The binder covered a surface of the SCP domain-containing protein from Haemonchus placei where helices flank a β-sheet and an N-terminal loop runs along one edge. Aromatic and aliphatic side chains lined this surface, with charged groups, mostly acidic, around them.

The target sequence was: MYTNDLVWSDEWAKKALDWAKSPEYSENVDPDLVVAGRRLIDNASDKPVWKKILDVLEDQFDEAEAELESLPPGTVYGCSGYMGTRNTKDDYVTAVCLYEKQ

The starting design, a helical minibinder of 77 residues, was: MSLKEEILRFFKEYPKDEDDILVLLAALMLNARIIRRAHKSDEAKEKMKDIIKEIFKEFGLDDYMDEEEFDEFFEED

Here is the predicted structure of the unmutated complex.
């Protein structure tokens, strides 16, 4: 495990899902890095929904780029998220990745 | 259980619909791209791309993936 590859953890993915569903869950876990956010997508855009999701999440991950690039080899992580709707007019994307250094 | 099988199991158990699966796929792809040196060899790079492709296929989402665009996503600086 001497690459810069991160190691997927089903346990951290489940924690990321719980974190995404409930702000209070953050009190129950202690990750070394959190990349998390909720962003509105532009429903007026003609882009396919896949491209819209990718665009908004790209911003979220770009904000954490330096921390992500500095994670040591063998760091364990999991990601989760979902798309939601506010009053049928506003769609949003919630995504959470949690990381634990070894 | 292999890395691929573990990720696929999570994708089958927790997302509620296609949009959730797409959110997870986007997060996985962005995470992999931004981790500098995440693909230290062609072998490691291709393994992660293969896992992501397998997820697209497993859930019938091939329509969203232009293979050239997918490859270019992982070749960006």
């Amino acid at each position: 495990m001497y690459t810069n590859d991160l190691v997927w953890s089903d346990e951290w993915a489940k924690k990321a899902l719980d974190w995404a569903k409930s702000p209070e869950y953050s009190e129950n876990v202690d990750p070394d890095l959190v990349v998390a956010g909720r962003r509105l997508i532009d429903n007026a855009s003609d882009k396919p929904v896949w491209k819209k999701i990718l665009d908004v999440l790209e911003d979220q991950f770009d904000e954490a780029e330096a921390e992500l690039e500095s994670l040591p080899p063998g760091t364990v992580y999991g990601c989760s998220g979902y798309m939601g709707t506010r009053n049928t007019k506003d769609d949003y994307v919630t995504a959470v990745c949690l990381y634990e250094k070894q | 259980m292999s890395l691929k099988e573990e990720i696929l199991r999570f994708f089958k158990e927790y997302p509620k619909d296609e949009d959730d699966i797409l959110v997870l796929l986007a997060a996985l792809m962005l995470n992999a791209r931004i981790i500098r040196r995440a693909h230290k060899s062609d072998e490691a790079k291709e393994k992660m791309k293969d896992i992501i492709k397998e997820i697209f296929k497993e859930f019938g989402l091939d329509d969203y993936m232009d293979e050239e665009e997918f490859d270019e996503f992982f070749e960006e600086d």

All structures and effects described here were computed, not measured, and may not reflect real binding. Each step was made on the working design, meaning the best one so far, and compared with it.

## Step 1: Leu3 and Leu24

Two binder substitutions came together: leucine 3 to glutamate in the first helix and leucine 24 to alanine in the second. The leucines had rested against the target's Trp8 and Ser80, respectively. Carrying both changes, the binder was predicted to bind more readily, and it became the working design.

Glu3 still touched Trp8 and added a hydrogen bond to its backbone, while Ala24 remained beside Ser80. The binder's Val23 gained contact with the target's Met83 and Ala95, although the second helix lost some packing against Trp50. The new bond or a closer fit to the sheet may have helped, but neither substitution was tested alone.

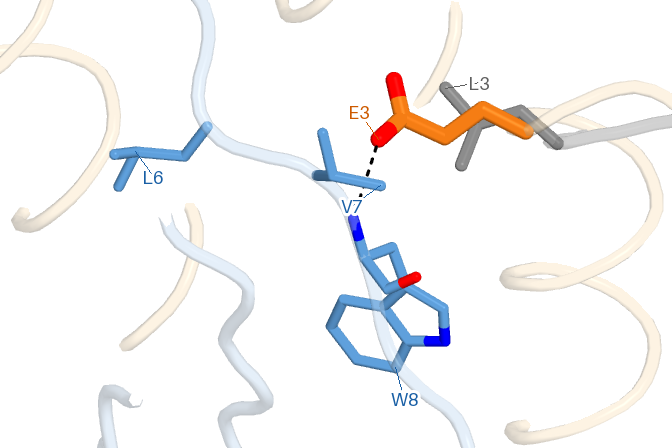
Leucine 3 to glutamate near the target's Leu6, Val7 and Trp8, with the old side chain gray, the new one orange and target residues blue. The close-ups each come from a single predicted structure, whose polar contacts are dashed; the description keeps to bonds found in a majority of the models.

## Step 2: Ser41

Serine 41 to aspartate altered a binder loop residue that had no consistent contact with the target. In terms of predicted binding, this was neither a gain nor a loss, and it was not kept. The new carboxylate lay near the target's Asp5, but a flexible loop could plausibly accommodate that repulsion.

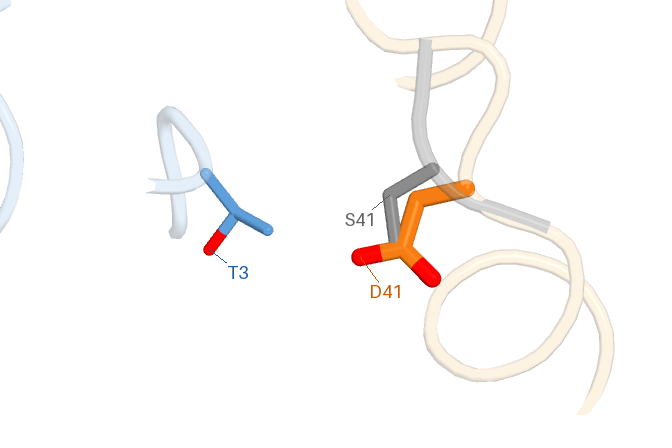
Serine 41 to aspartate, shown with the target's Thr3.

## Step 3: Asn31

Asparagine 31 to serine shortened a second-helix residue that touched the target's Cys79 and hydrogen-bonded to its Tyr99. Relative to the working design, modelled complex formation seemed unaffected, so asparagine stayed. Serine preserved the bond and touched Phe61 instead of Cys79, suggesting that either small polar group could serve.

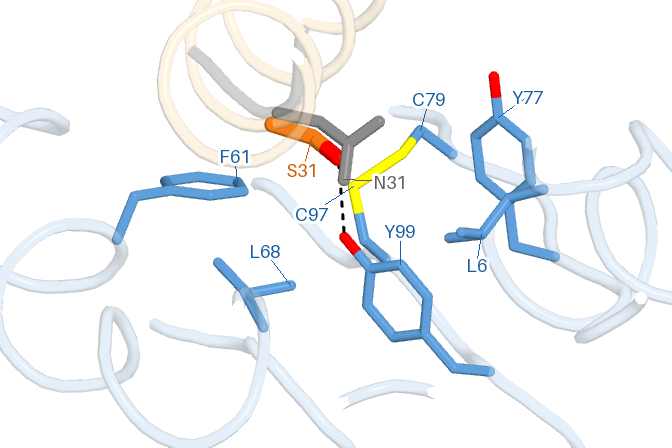
Asparagine 31 to serine among the target's Phe61, Cys79 and Tyr99.

## Step 4: Ala44

Alanine 44 to serine added a hydroxyl in the third helix, where alanine only grazed the target's Asp5. The target was expected to find this binder an unchanged partner, and the substitution was set aside. Ser44 formed a hydrogen bond with Asp5, but such bonds at an interface's edge may do little more than replace those to water.

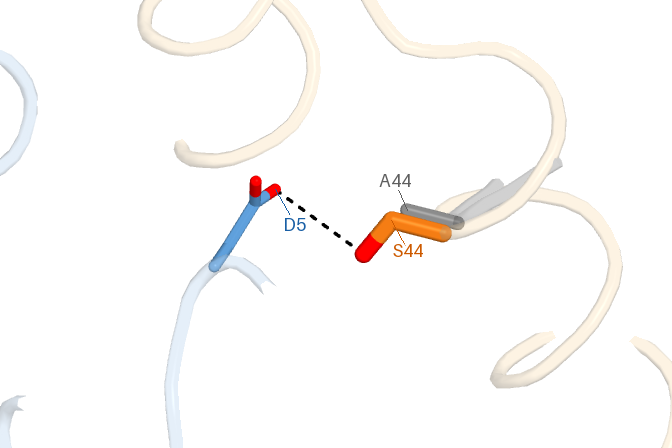
Alanine 44 to serine beside the target's Asp5.

## Step 5: Val23

Valine 23 to alanine trimmed a second-helix side chain nestled among the target's Ile53, Gly81, Met83, Val93 and Ala95. The change neither helped nor hurt computed binding, and valine was retained. Alanine reached only Gly81 and Tyr82. Farther along the helix, the binder's Ile34 and Arg37 gained contacts with the target's Asp62, possibly offsetting the lost packing.

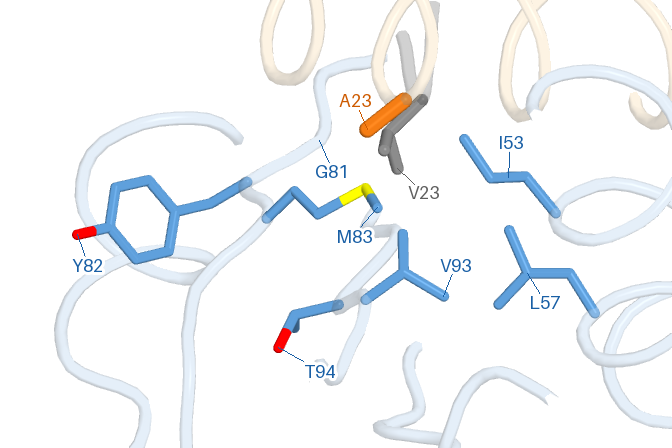
Valine 23 to alanine near the target's Ile53, Gly81, Tyr82, Met83 and Val93.

## Step 6: Ala27

Alanine 27 to isoleucine enlarged a second-helix residue lying against the target's Phe61. With this substitution, the binder was predicted to bind less readily, and it was discarded. Isoleucine additionally reached Cys79 and Ala95, but the binder's Val23 lost Met83 and Ala95, and its Ala24 lost Ser80. The branched side chain probably propped the helix away from the sheet.

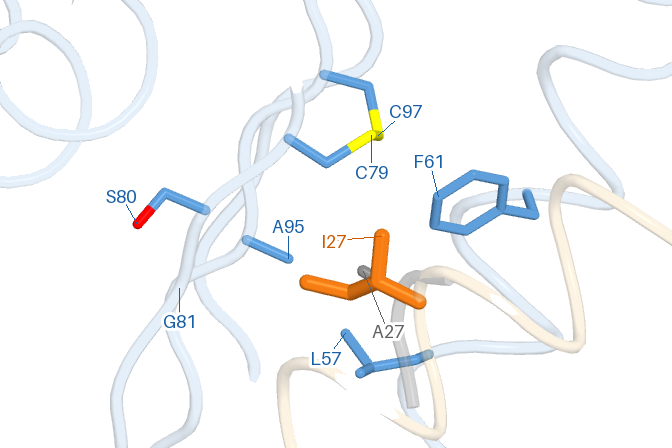
Alanine 27 to isoleucine near the target's Phe61, Cys79 and Ala95.

## Step 7: Ala38

Alanine 38 to valine enlarged a residue near the end of the second helix that touched the target's Glu69. In terms of predicted binding, this was an improvement, and it entered the working design.

Valine contacted both Glu65 and Glu69 of the target. The binder's Arg37 gained a salt bridge to Asp62, and its His39 exchanged contact with Asp5 for hydrogen bonds to Asn4 and the Leu68 backbone. Valine likely settled this end of the helix by lying against the nonpolar stems of the glutamates.

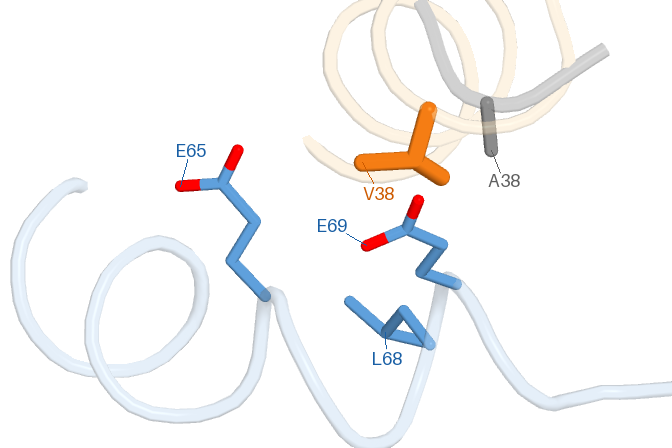
Alanine 38 to valine near the target's Glu65, Leu68 and Glu69.

## Step 8: Arg37

Arginine 37 to lysine replaced a second-helix residue that formed salt bridges with the target's Asp62 and Glu65. The substitution seemed to leave modelled complex formation unaffected and was not adopted. Lysine paired only with Glu65, so a positive charge near this acidic patch may have been enough.

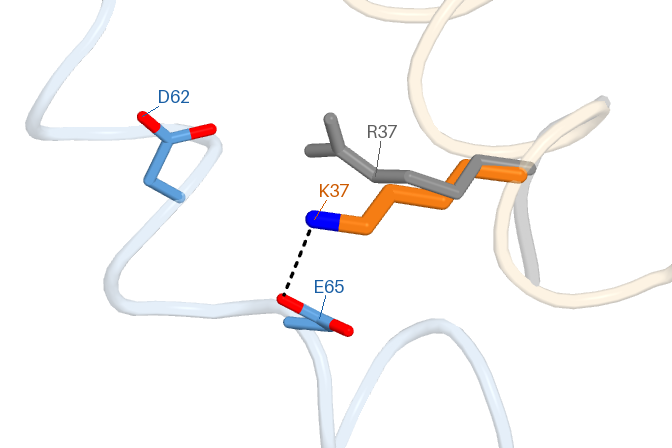
Arginine 37 to lysine facing the target's Asp62 and Glu65.

## Step 9: Ile7

Isoleucine 7 to phenylalanine put a ring in the first helix where isoleucine had leaned on the target's Trp8. The target was expected to find this variant a looser partner, so isoleucine remained. Phenylalanine still touched Trp8, but the binder's Glu3 lost both its packing and its hydrogen bond there. The larger ring may have displaced the start of the helix.

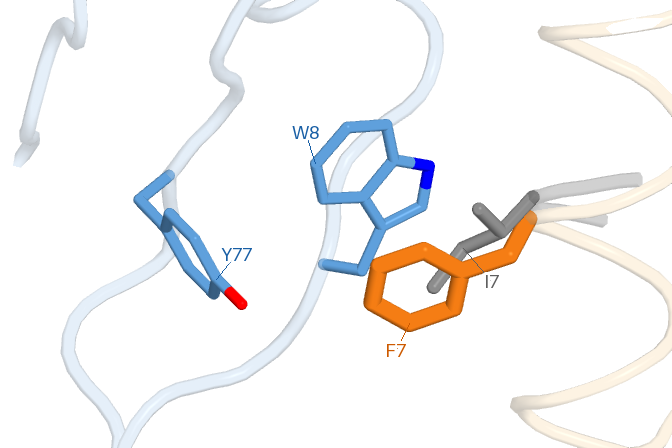
Isoleucine 7 to phenylalanine near the target's Trp8 and Tyr77.

## Step 10: Glu76

Glutamate 76 to lysine reversed a charge in the fourth helix, at a position with no lasting target contact in the working design. Computed binding was neither helped nor hurt, and the change was dropped. Lysine formed a salt bridge with the target's Glu58, but a pairing so near the binder's mobile terminus was perhaps worth little.

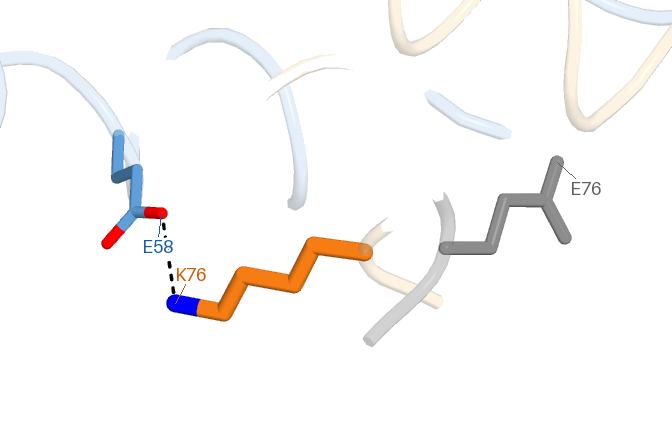
Glutamate 76 to lysine near the target's Glu58.

## Step 11: Glu3 and Ser41

Glutamate 3 to aspartate was combined with serine 41 to proline. Glu3 had touched the target's Trp8 and bonded to its backbone, while Ser41 by this stage hydrogen-bonded to the target's Asp5. So altered, the binder was predicted to bind less readily, and neither substitution was kept.

The shorter aspartate only brushed Leu6, Val7 and Trp8, and proline made no consistent contact. The binder's His39 also lost its bond to the Asn4 backbone and its contact with Leu71. A weaker hold on the target's N-terminal loop was a likely cause, though the two substitutions could not be separated.

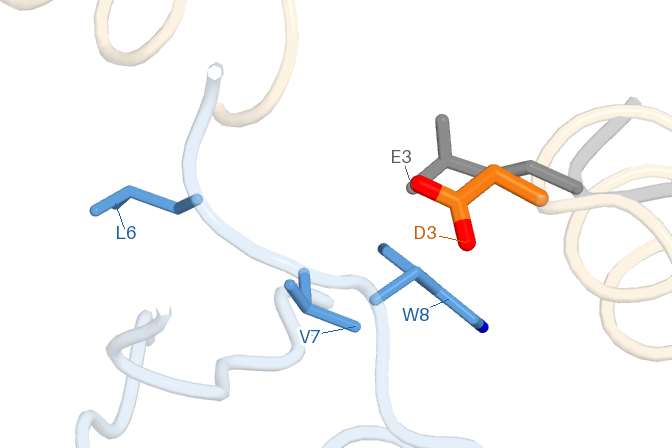
Glutamate 3 to aspartate beside the target's Leu6, Val7 and Trp8.

## Step 12: Tyr64

Tyrosine 64 to phenylalanine removed the hydroxyl from a binder loop residue that lay against the target's Trp50 and bonded to it through the binder's backbone. In terms of predicted binding, this was neither an advance nor a setback, and tyrosine stayed. Both interactions survived, suggesting that the hydroxyl was dispensable.

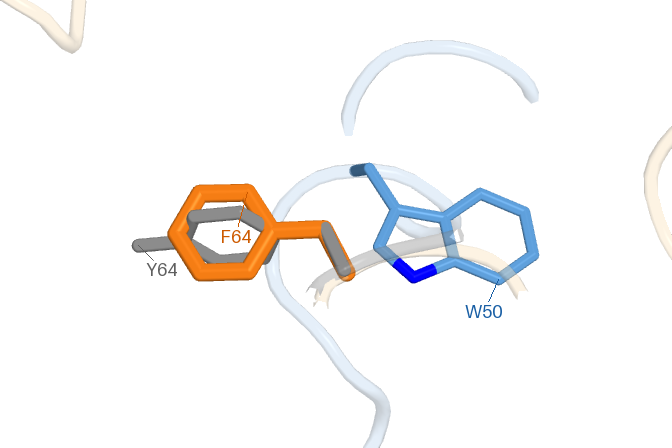
Tyrosine 64 to phenylalanine against the target's Trp50.

## Step 13: Phe10 and Leu30

Phenylalanine 10 to isoleucine accompanied leucine 30 to alanine. In the first helix, Phe10 had contacted the target's Trp8, Ala13, Lys14 and Ser80; in the second, Leu30 had contacted Leu54, Leu57, Glu58 and Phe61. Relative to the working design, the pair seemed to disfavor modelled complex formation strongly, and it was discarded.

Ile10 touched only Asp10 and Lys14 of the target, and Ala30 only Phe61. The binder's His39 also lost its bonds to Asn4 and Leu68. Stripping nonpolar packing from separate patches probably explained the large decline, but each substitution's share was unknown.

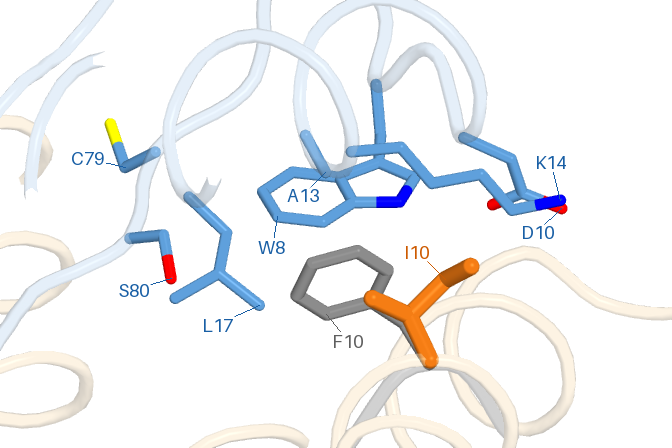
Phenylalanine 10 to isoleucine near the target's Trp8, Asp10, Ala13, Lys14 and Ser80.

## Step 14: Tyr14

Tyrosine 14 to phenylalanine altered a first-helix residue resting on the target's Lys14. The target was expected to find the result an unchanged partner, and it was not carried forward. Phenylalanine kept that contact and also touched Leu17, consistent with the ring mattering more than its hydroxyl.

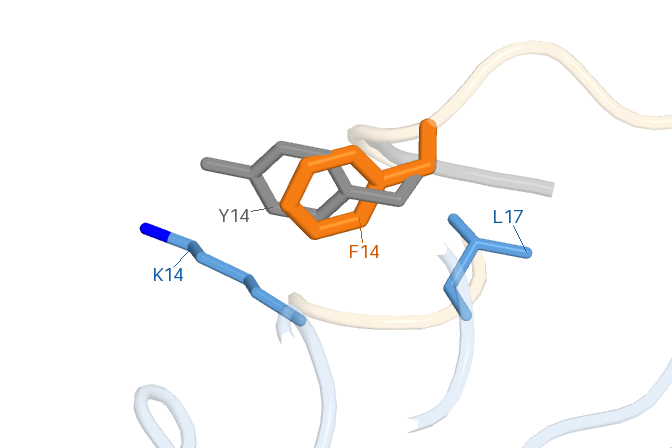
Tyrosine 14 to phenylalanine beside the target's Lys14 and Leu17.

## Step 15: Arg33

Arginine 33 to glutamine neutralized a second-helix residue that formed a salt bridge with the target's Glu58. The substitution hurt computed binding, so arginine was retained. Glutamine found no stable partner, and the binder's Phe10, Val23 and Ile35 lost contact with Ser80, Tyr82 and Leu68, respectively. The salt bridge may have helped hold the whole helix in position.

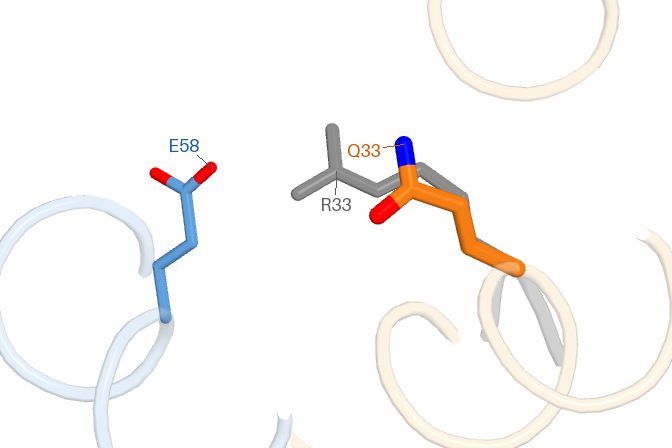
Arginine 33 to glutamine opposite the target's Glu58.

## Step 16: Pro15

Proline 15 to tyrosine changed the loop after the first helix, where proline only skimmed the target's Leu17. With tyrosine there, the binder was predicted to bind more readily, and this variant became the working design.

The ring lay against Leu17, and the residue hydrogen-bonded to the target's Ser80 and the backbone of Gly81. Tyrosine's reach and polar tip apparently suited this junction of helix and sheet, outweighing the lost Phe10 contact with Ser80 and a lost salt bridge between the binder's Lys47 and the target's Asp5.

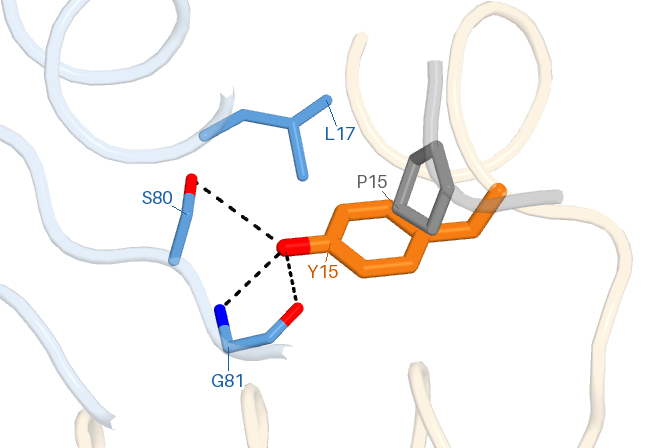
Proline 15 to tyrosine near the target's Leu17, Ser80 and Gly81.

## Step 17: Asp20

Aspartate 20 to valine replaced a residue early in the second helix that touched the target's Tyr82 and hydrogen-bonded to the Met83 backbone. In terms of predicted binding, this was a step backward, and aspartate stayed. Valine kept the Tyr82 contact but could not make the hydrogen bond, and the binder's Tyr15 lost its bond to Gly81. The backbone along this strand probably needed polar partners.

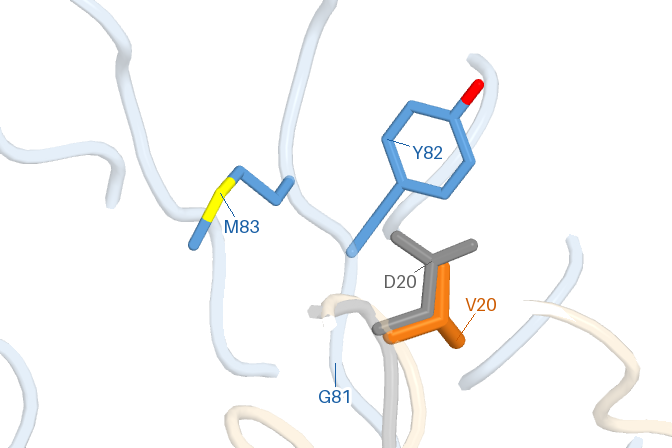
Aspartate 20 to valine along the target's Gly81, Tyr82 and Met83.

## The final design

The best design came from step 16 and carried leucine 3 to glutamate, proline 15 to tyrosine, leucine 24 to alanine and alanine 38 to valine. Its predicted binding was far better than that of the starting design, and its interface was modelled with confidence.

Its sequence was: MSEKEEILRFFKEYYKDEDDILVALAALMLNARIIRRVHKSDEAKEKMKDIIKEIFKEFGLDDYMDEEEFDEFFEED

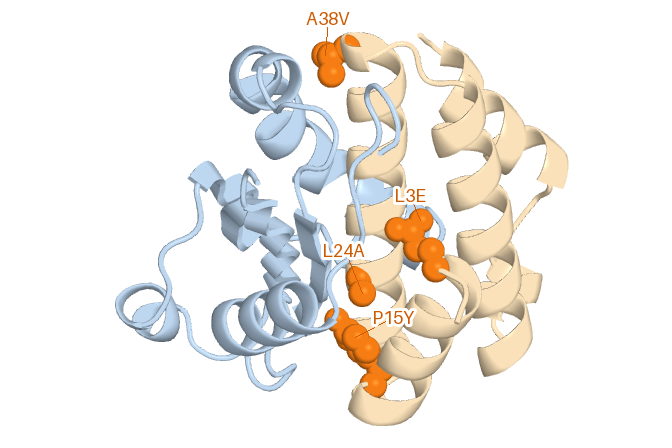
The final complex, with the target pale blue, the binder pale orange and side chains that differ from the start as orange spheres.

## What the predictions favored

The predictions favored large nonpolar side chains at binder positions 10 and 30, facing the target's Trp8 and its Leu54–Phe61 patch, although these positions were only tested together. Valine suited position 38, against Glu65 and Glu69. Polar anchors were preferred along the target's backbone: tyrosine at 15 for Gly81, aspartate at 20 for Met83 and, on evidence from paired substitutions only, glutamate at 3 for Trp8. Arginine was favored at 33, opposite Glu58, while either arginine or lysine served at 37. Positions 14 and 64 accepted either tyrosine or phenylalanine, and 31 either asparagine or serine.

The models argued against added bulk at positions 7 and 27, against shrinking 10 and 30 together, and against removing the polar groups at 20 and 33. Extra peripheral hydrogen bonds or salt bridges, as at 44 and 76, brought no predicted gain. Overall, they favored a second helix seated close to the sheet, with small residues at 24 and 27 and well-placed polar contacts around it.